# Side-chain changes in a nanobody against a Porphyromonas protein

The target is a metallo-beta-lactamase domain-containing protein from Porphyromonas.

Target sequence: MDSTYIHRPSFAAHRLIIGETSFSYPLLWLDTTSGCWELSSFSHESEAVVFLSGSLLLCPADLSPHLPADTQSVTLSEMQSRLHLLQTVPVHLYHFPTVSSLAHLLR

Starting nanobody, numbered sequentially along its chain: EVQLVESGGGLVQAGGSLRLFCAASGFTLSDYSTAWLRQAPGKRREWVALISKDGKLEYADSVKDRFTISRDNAKNTVSLQMNSLKPEDTAIYFCARREDFFGQLWGQGTQVTVSS

Backbone model:
Amino acid sequence: MDSTYIHRPSFAAHRLIIGETSFSYPLLWLDTTSGCWELSSFSHESEAVVFLSGSLLLCPADLSPHLPADTQSVTLSEMQSRLHLLQTVPVHLYHFPTVSSLAHLLR
Amino acid sequence: EVQLVESGGGLVQAGGSLRLFCAASGFTLSDYSTAWLRQAPGKRREWVALISKDGKLEYADSVKDRFTISRDNAKNTVSLQMNSLKPEDTAIYFCARREDFFGQLWGQGTQVTVSS
Repeated sequence: MDSTYIHRPSFAAHRLIIGETSFSYPLLWLDTTSGCWELSSFSHESEAVVFLSGSLLLCPADLSPHLPADTQSVTLSEMQSRLHLLQTVPVHLYHFPTVSSLAHLLR
Repeated sequence: EVQLVESGGGLVQAGGSLRLFCAASGFTLSDYSTAWLRQAPGKRREWVALISKDGKLEYADSVKDRFTISRDNAKNTVSLQMNSLKPEDTAIYFCARREDFFGQLWGQGTQVTVSS
């Protein structure tokens, strides 16, 4: 019971960044069956969603996180493809509340 | 030329152990992060363990506490010690050098089969 409340099942934000591409209003969750991050569009607030103002960044665990100066917006389908490719290596999820913020490790 | 060659695969009974080896030629392994990945029939390739160039270790939850990745800089090899093997661990195991954000250089793979 208490382990379920230690972490949130879903994260939403203004933006998801992978490499130099971005997707607006992501809804991200960790699928318990595959152990992989999954992505959809965030359409409205709901009971299990943690909305974090700013940017979410998924970054390979062997690289240091940083916000790129510019990103290219992509479609949901394109970002889902990048997300699946990225997860051939361990990844960490970071939150940047503002562009000048330090990265906040979420997972 | 730059190559990664995996070895050490084979058939083993559940509960047994195997040690896989990845030999690198044409480059120094400690200049890169190295990962072990596996692919079972009908499933997508998944990472299993990673050792970063600075020595930090990552393990997939499904293998944590059973598998150990290590690097031998003198021999220019990375190994994967696999203990308490389960039928679910049956797969082709690949050694990969991390290239960039998305890129990886792979070997040909070595088959591991765990029988019940």

All structures and effects of sequence changes here are inferred by computation, not measured.

## Phe101Tyr

What does a hydroxyl on the binder's CDR3 ring at position 101 do?

Phe101Tyr is predicted to leave binding about the same. Tyrosine keeps phenylalanine's contacts with target Ile18, Gly19, Cys59, Pro60 and Leu86, and also reaches target Leu63. This largely nonpolar patch seems to accept the hydroxyl without rewarding it. The starting design remains the baseline.

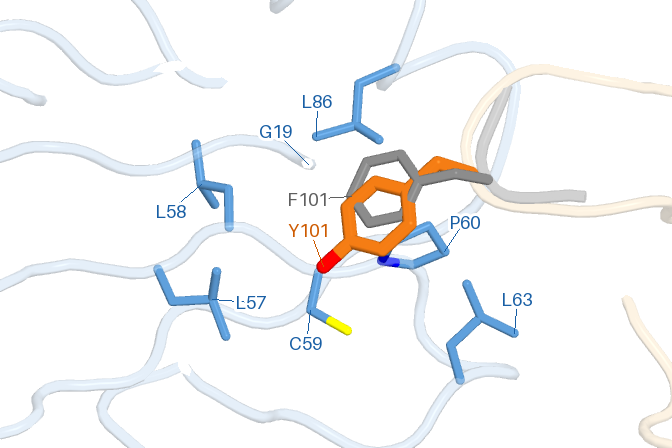
Phe101Tyr, with the old side chain gray, the new one orange, and target residues including Pro60, Leu63 and Leu86 blue. Only one of the repeated predictions is pictured each time, with dashes for its possible hydrogen bonds; the description keeps to bonds found in a majority of the models.

## Ser52Ala + Arg98Glu

What if CDR2 loses a hydroxyl while a CDR3 charge is reversed?

Ser52Ala + Arg98Glu is expected to reduce affinity sharply, and no reliable pose emerges. In the baseline, binder Ser52 only grazes target Asp62, whereas binder Arg98 forms a salt bridge with it. Glutamate would bring two negative charges together, a likely cause, though the changes are not separated here.

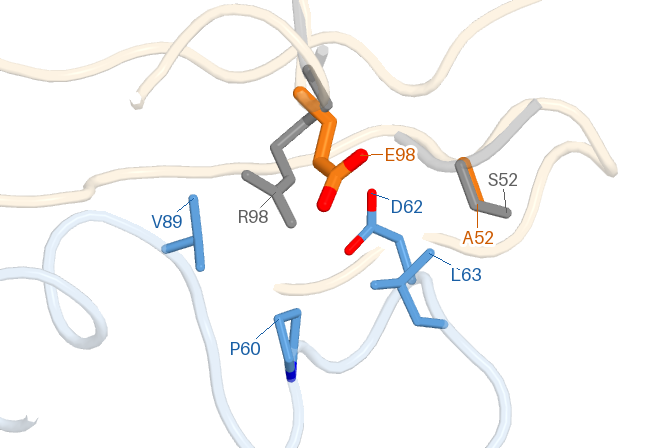
Ser52Ala + Arg98Glu laid onto the baseline pose, beside target Pro60, Asp62, Leu63 and Val89.

## Ser33Gly + Ser52Leu + Phe101Tyr + Gln104Glu

How does a candidate with changes in all three CDRs fare?

Binding is predicted to weaken greatly with Ser33Gly + Ser52Leu + Phe101Tyr + Gln104Glu, and the binder's placement becomes uncertain. Glycine cannot make the serine side chain's hydrogen bond to target Asp62, and glutamate puts a charge where binder Gln104 hydrogen-bonds to target Thr88. Since Phe101Tyr alone is neutral, suspicion falls on the other changes or their combination.

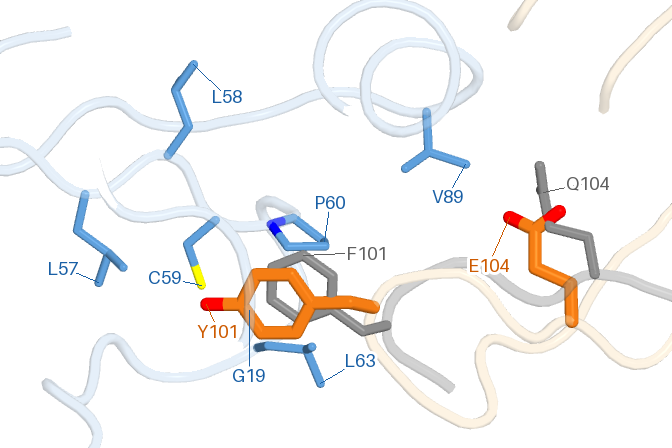
Phe101Tyr and Gln104Glu, with target residues including Gly19, Pro60, Leu63 and Val89.

## Leu50Met + Ser52Pro

What comes of placing methionine and proline in CDR2?

Leu50Met + Ser52Pro is predicted to strengthen binding. The flexible methionine retains leucine's contacts with target Asp62 and Pro90 and adds target Ala61. Proline, like serine before it, only brushes target Asp62, but may stiffen the loop. Elsewhere, binder Gln104 gains a hydrogen bond to the backbone of target Thr88. Either change could be responsible, and both enter the baseline.

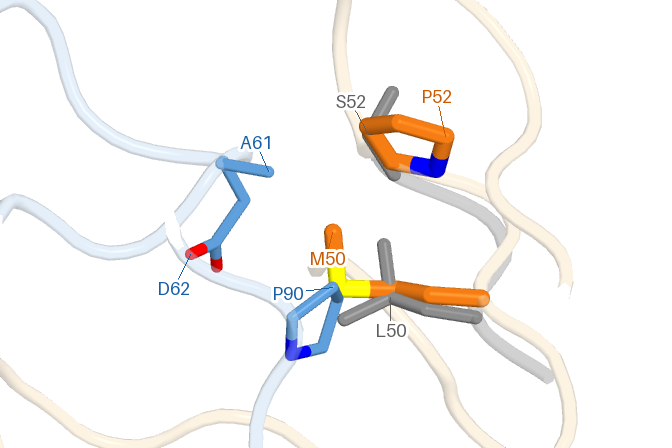
Leu50Met + Ser52Pro beside target Ala61, Asp62 and Pro90.

## Gln104Phe

What happens when an aromatic ring replaces an amide in CDR3?

Gln104Phe is expected to enhance affinity, and it is carried forward. Glutamine's hydrogen bonds to target Thr88 disappear, while phenylalanine still rests against target Val89. Binder Pro52 now meets target Asp62, and binder Arg98 reaches target Pro60 and Leu63, although some packing against target Ala61 and Thr88 is lost. A nonpolar neighbor may suit the valine better, and hydrogen bonds that compete with water can be worth little.

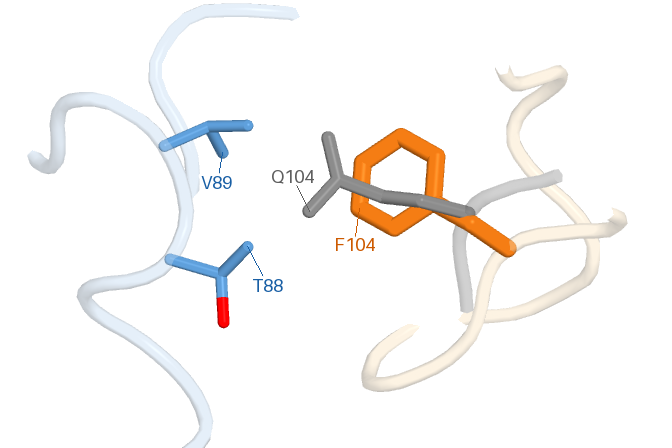
Gln104Phe next to target Thr88 and Val89.

## Ser33Ala + Arg98Gln + Phe101Tyr + Phe104Tyr

What if CDR1 gives up a hydroxyl, while CDR3 gains two and loses a charge?

A large reduction in affinity is expected from Ser33Ala + Arg98Gln + Phe101Tyr + Phe104Tyr, which yields no dependable pose. Alanine lacks the hydroxyl that bonds to target Asp62, and glutamine lacks the charge for a salt bridge. Depriving that carboxylate of both partners is a plausible explanation, though the tyrosines may contribute.

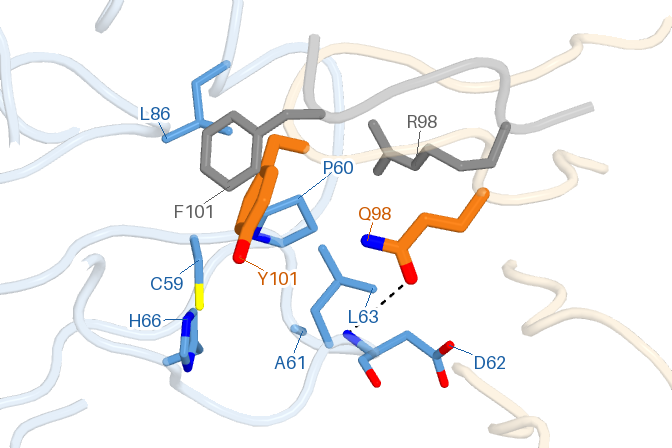
Arg98Gln and Phe101Tyr among target residues including Pro60, Asp62, Leu63 and Leu86.

## Arg98Tyr

How does tyrosine compare with arginine at position 98 of CDR3?

Arg98Tyr is predicted to weaken binding severely, leaving the pose unresolved. The baseline arginine lies against target Pro60 and Leu63 while pairing with target Asp62. Tyrosine offers bulk and a hydrogen-bond donor, but apparently these cannot replace a positive charge on a long, flexible chain.

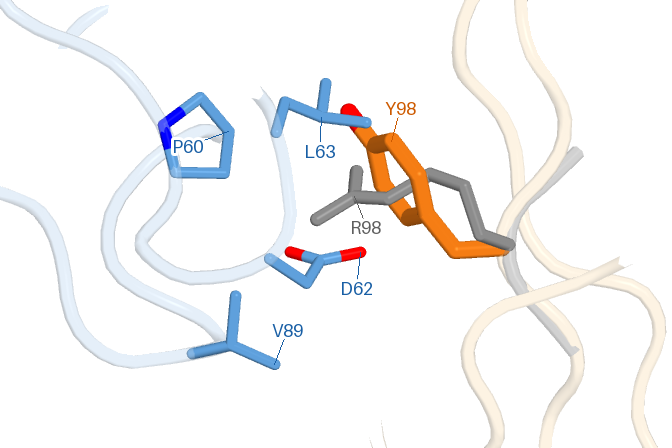
Arg98Tyr superimposed on the baseline pose, near target Pro60, Asp62 and Leu63.

## Ser33Arg + Phe101Glu

What do a new positive charge in CDR1 and a negative one in CDR3 bring?

Ser33Arg + Phe101Glu is expected to reduce affinity markedly, with no trustworthy placement of the binder. Arginine may crowd the spot where serine bonds to target Asp62. Glutamate would put a charge among target Ile18, Leu63 and Leu86, where shedding its water is probably costly.

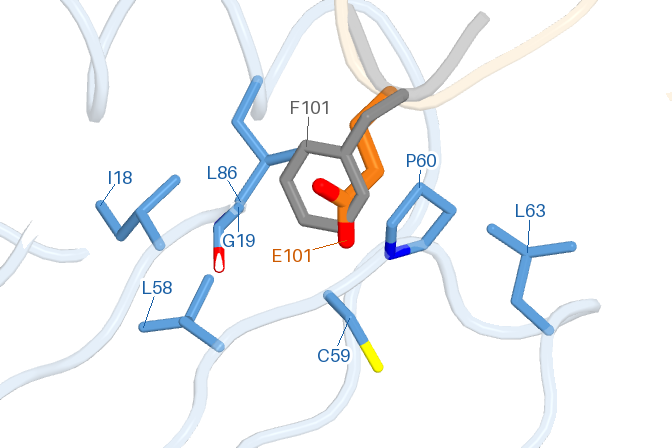
Phe101Glu amid target residues including Ile18, Pro60, Leu63 and Leu86.

## Phe101Leu

Does it matter whether binder position 101 is aromatic?

Predicted affinity hardly moves with Phe101Leu, so the baseline stands. Leucine keeps target Ile18, Pro60 and Leu86 but loses touch with target Gly19, Cys59 and Leu63. Meanwhile, binder Met50 picks up target Ala61, and binder Phe104 picks up target Thr88. Nonpolar bulk seems to matter more here than the ring itself.

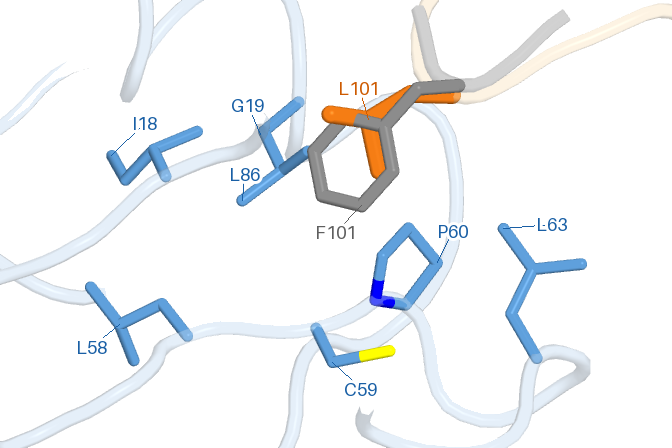
Phe101Leu with target residues including Ile18, Pro60 and Leu86.

## Met50Asn + Phe101Gln + Phe102Leu + Phe104Ile

What follows from replacing three CDR3 rings and the CDR2 methionine?

Much weaker binding is predicted for Met50Asn + Phe101Gln + Phe102Leu + Phe104Ile, and its pose is unclear. In the baseline, binder Phe102 covers target Ile18 and the target helix residues Arg82, Leu85 and Leu86. Smaller side chains at 102 and 104, with a polar one at 101, probably erode the hydrophobic contact, but no single change can be blamed.

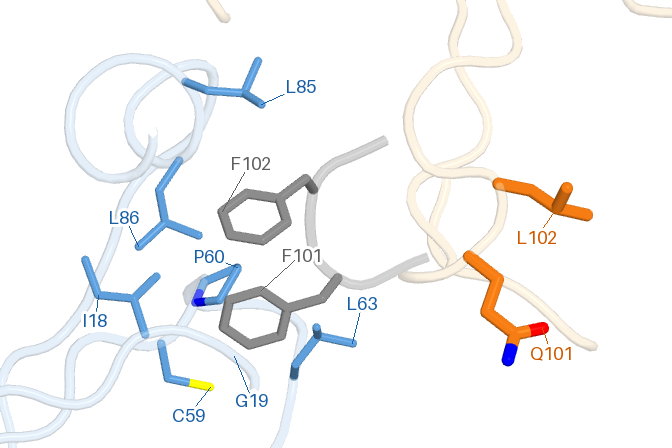
Phe101Gln and Phe102Leu laid onto the baseline pose, near target Ile18, Pro60, Leu85 and Leu86.

## Ser33Leu

How does the interface respond to leucine at position 33 of CDR1?

Ser33Leu is expected to reduce affinity greatly. Leucine still touches target Asp62 but loses the hydrogen bond, setting hydrocarbon against a carboxylate. Other contacts rearrange: binder Pro52 leaves target Asp62, and binder Trp47 leaves target Val89. Both the added bulk and the missing hydroxyl may matter.

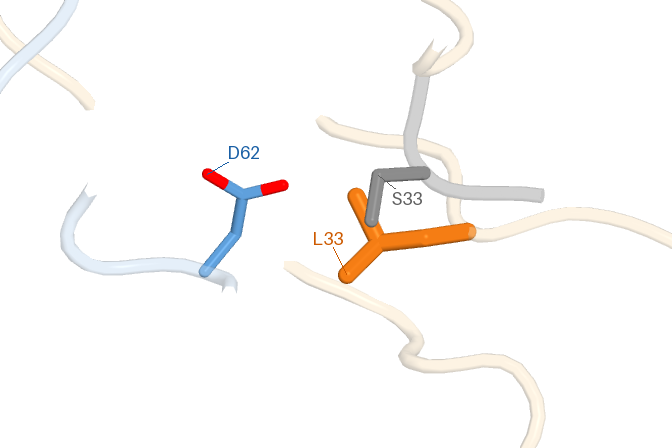
Ser33Leu beside target Asp62.

## Met50Arg + Pro52His + Phe101Tyr + Phe102Trp

What do larger side chains across CDR2 and CDR3 do?

Met50Arg + Pro52His + Phe101Tyr + Phe102Trp is predicted to weaken binding drastically. Binder Met50 and Pro52 both adjoin target Asp62 in the baseline, so their replacements could crowd it despite arginine's complementary charge. Tryptophan might also fit poorly against the target helix. Without a reliable pose, these remain guesses.

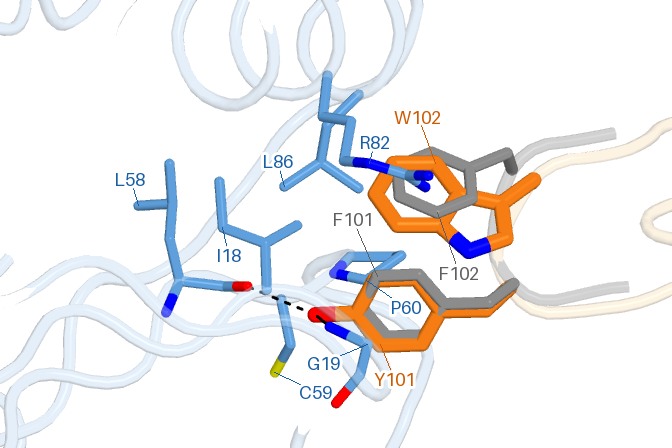
Phe101Tyr and Phe102Trp with target residues including Ile18, Pro60, Arg82 and Leu86.

## Phe101Gly + Phe102Trp

What if one CDR3 ring is removed and its neighbor enlarged?

Affinity is expected to be much reduced by Phe101Gly + Phe102Trp, and no settled pose appears. Glycine leaves no side chain to cover target Pro60 and Leu63, and it may loosen the loop. Tryptophan does not make up for this, though its own effect is unknown.

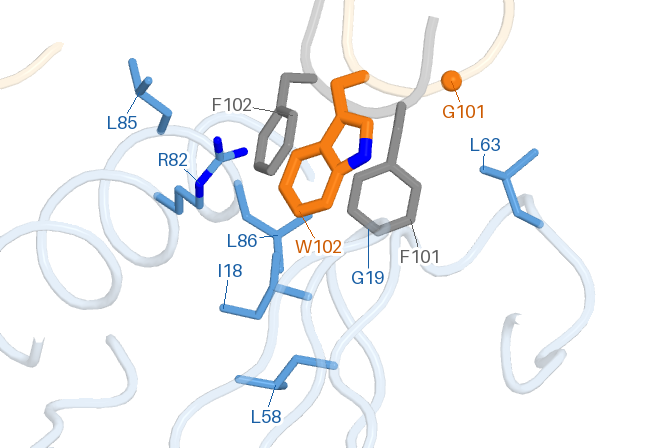
Phe101Gly + Phe102Trp near target Ile18, Leu63, Arg82, Leu85 and Leu86.

## Arg98Ile

How does a branched hydrocarbon serve at binder position 98?

Arg98Ile is predicted to weaken binding steeply, with the binder's position left in doubt. Isoleucine might suit target Pro60 and Leu63, but it is shorter than arginine and cannot pair with target Asp62. Together with the tyrosine result, this suggests that arginine's charge and reach are what count.

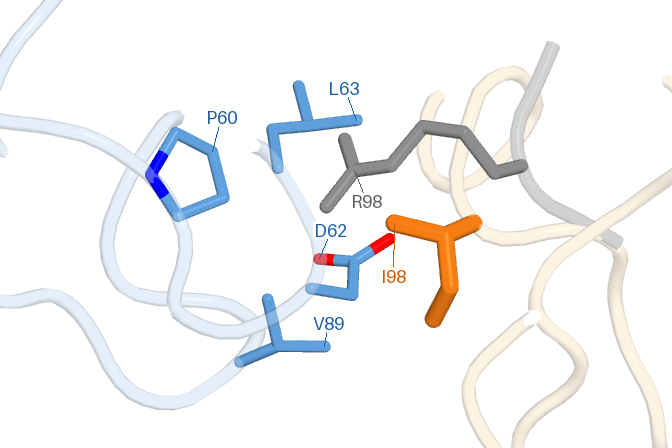
Arg98Ile overlaid on the baseline pose, with target Pro60, Asp62, Leu63 and Val89.

## Ser33Arg

What does arginine at CDR1 position 33 do on its own?

Ser33Arg is expected to reduce affinity by a wide margin. The arginine hydrogen-bonds to the backbone of target Asp62 and forms no salt bridge. The pose shifts, separating binder Trp47 from target Val89 and binder Pro52 from target Asp62. Leucine causes the same losses, which suggests that there is little room here, even for a complementary charge.

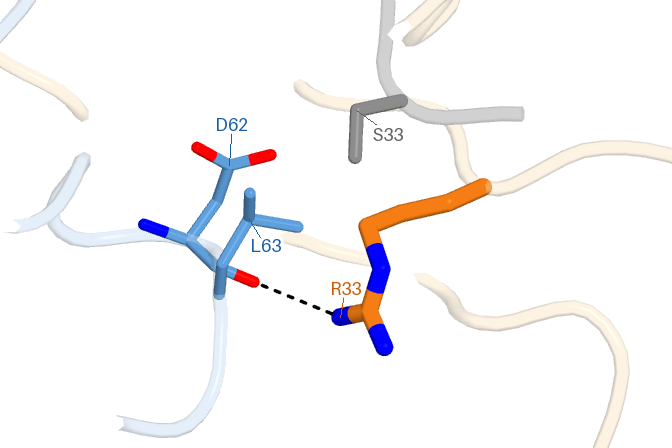
Ser33Arg beside target Asp62 and Leu63.

## Ser33Tyr + Phe102Trp

How does a candidate with extra aromatic bulk in CDR1 and CDR3 compare?

For Ser33Tyr + Phe102Trp, the prediction is greatly weakened binding and no clear pose. Tyrosine probably cannot place its hydroxyl where serine's meets target Asp62. That could be enough to explain the result, so the effect of tryptophan against the target helix remains uncertain.

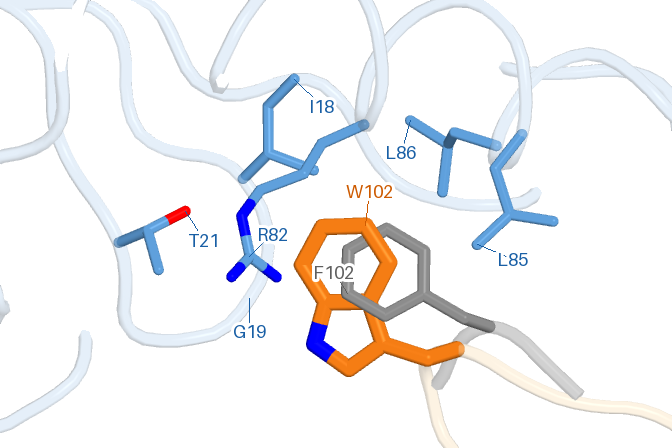
Phe102Trp with target residues including Ile18, Arg82, Leu85 and Leu86.

## Met50Leu + Lys56Ser + Phe101Met + Gly103Gln

What happens when CDR2 takes leucine and serine, and CDR3 takes methionine and glutamine?

Met50Leu + Lys56Ser + Phe101Met + Gly103Gln is predicted to strengthen binding, and all four changes join the baseline. Binder Met101 lies against target Ile18, Gly19, Leu63 and Leu86, giving up target Cys59 and Pro60. Its flexible, nonpolar chain may adapt well to this patch.

The restored binder Leu50 touches target Asp62 as methionine did, and binder positions 56 and 103 make no lasting target contact before or after. Binder Arg98 gains packing against target Asp62, as does binder Phe104 against target Thr88. The contacts do not reveal which change brings the gain.

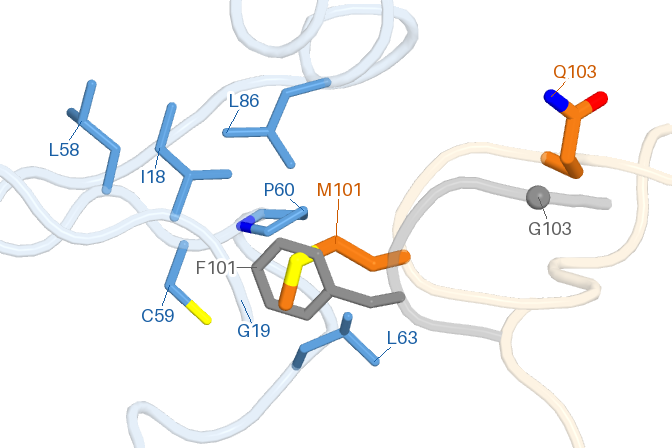
Phe101Met and Gly103Gln, with target residues including Ile18, Gly19, Leu63 and Leu86.

## Leu50Val + Arg98His

What is the effect of valine in CDR2 together with histidine in CDR3?

Leu50Val + Arg98His is expected to reduce affinity heavily, and the binder cannot be placed with confidence. Both original side chains contact target Asp62. Histidine is shorter than arginine and mostly uncharged at neutral pH, so a lost salt bridge is the likely cause, though valine may share the blame.

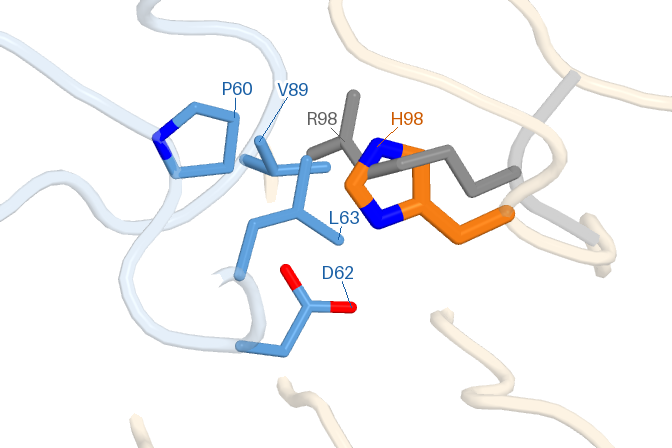
Arg98His near target Pro60, Asp62, Leu63 and Val89.

## Leu50His + Met101Val

And what of histidine in CDR2 with valine in CDR3?

Binding is predicted to weaken sharply with Leu50His + Met101Val. Histidine keeps the contact with target Asp62, but valine touches only target Gly19 and Pro60, losing target Ile18, Leu63 and Leu86. Binder Phe104 and Trp106 also part from target Thr88, and the former from target Val89. Valine may be too short for the patch, although histidine's role is not isolated.

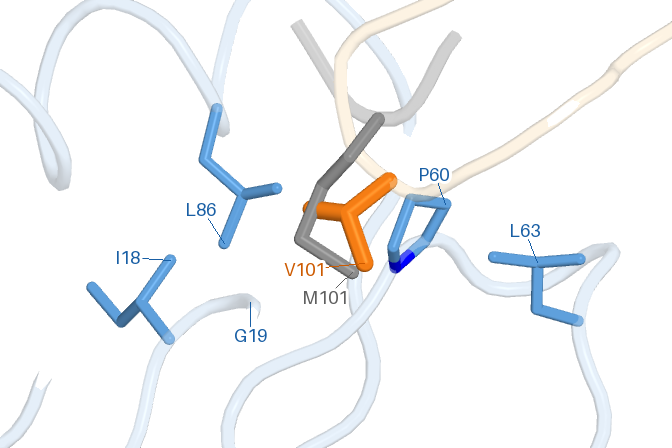
Met101Val with target Ile18, Gly19, Pro60, Leu63 and Leu86.

## The resulting design

The best candidate carries Ser52Pro + Lys56Ser + Phe101Met + Gly103Gln + Gln104Phe and is predicted to bind far more strongly than the starting nanobody.

Final sequence: EVQLVESGGGLVQAGGSLRLFCAASGFTLSDYSTAWLRQAPGKRREWVALIPKDGSLEYADSVKDRFTISRDNAKNTVSLQMNSLKPEDTAIYFCARREDMFQFLWGQGTQVTVSS

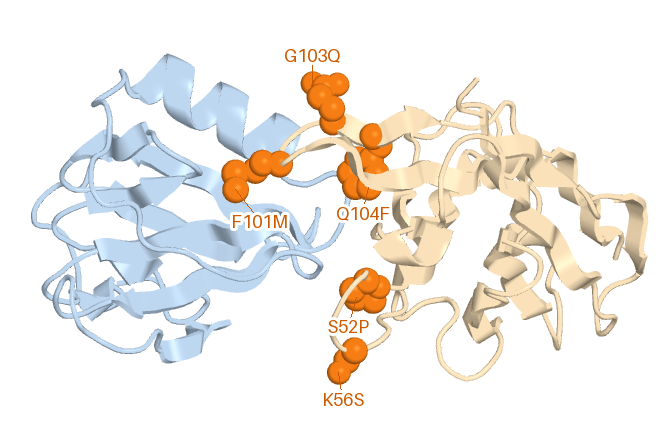
The whole final complex, with the target pale blue, the binder pale orange and side chains that differ from the start as orange spheres.

## What does this target want from a binder?

Around target Asp62, the predictions favor a salt bridge from binder Arg98 and a hydrogen bond from the small binder Ser33, with binder Leu50 and Pro52 alongside. Methionine also serves at position 50.

Over the nonpolar surface around target Ile18, Leu63, Leu85 and Leu86, they favor sizable hydrophobic side chains in CDR3: methionine, phenylalanine or leucine at 101, and phenylalanine at 102, though that position is never changed alone. By target Thr88, Val89 and Pro90, they prefer phenylalanine to glutamine at binder position 104, with framework Trp47 and Trp106 completing the contact.

The predictions argue most clearly against replacing binder Arg98 or enlarging binder Ser33. On the less direct evidence of combined changes, they also disfavor removing the hydroxyl at 33, placing glutamate, glutamine or a short side chain at 101, and resizing the side chain at 102.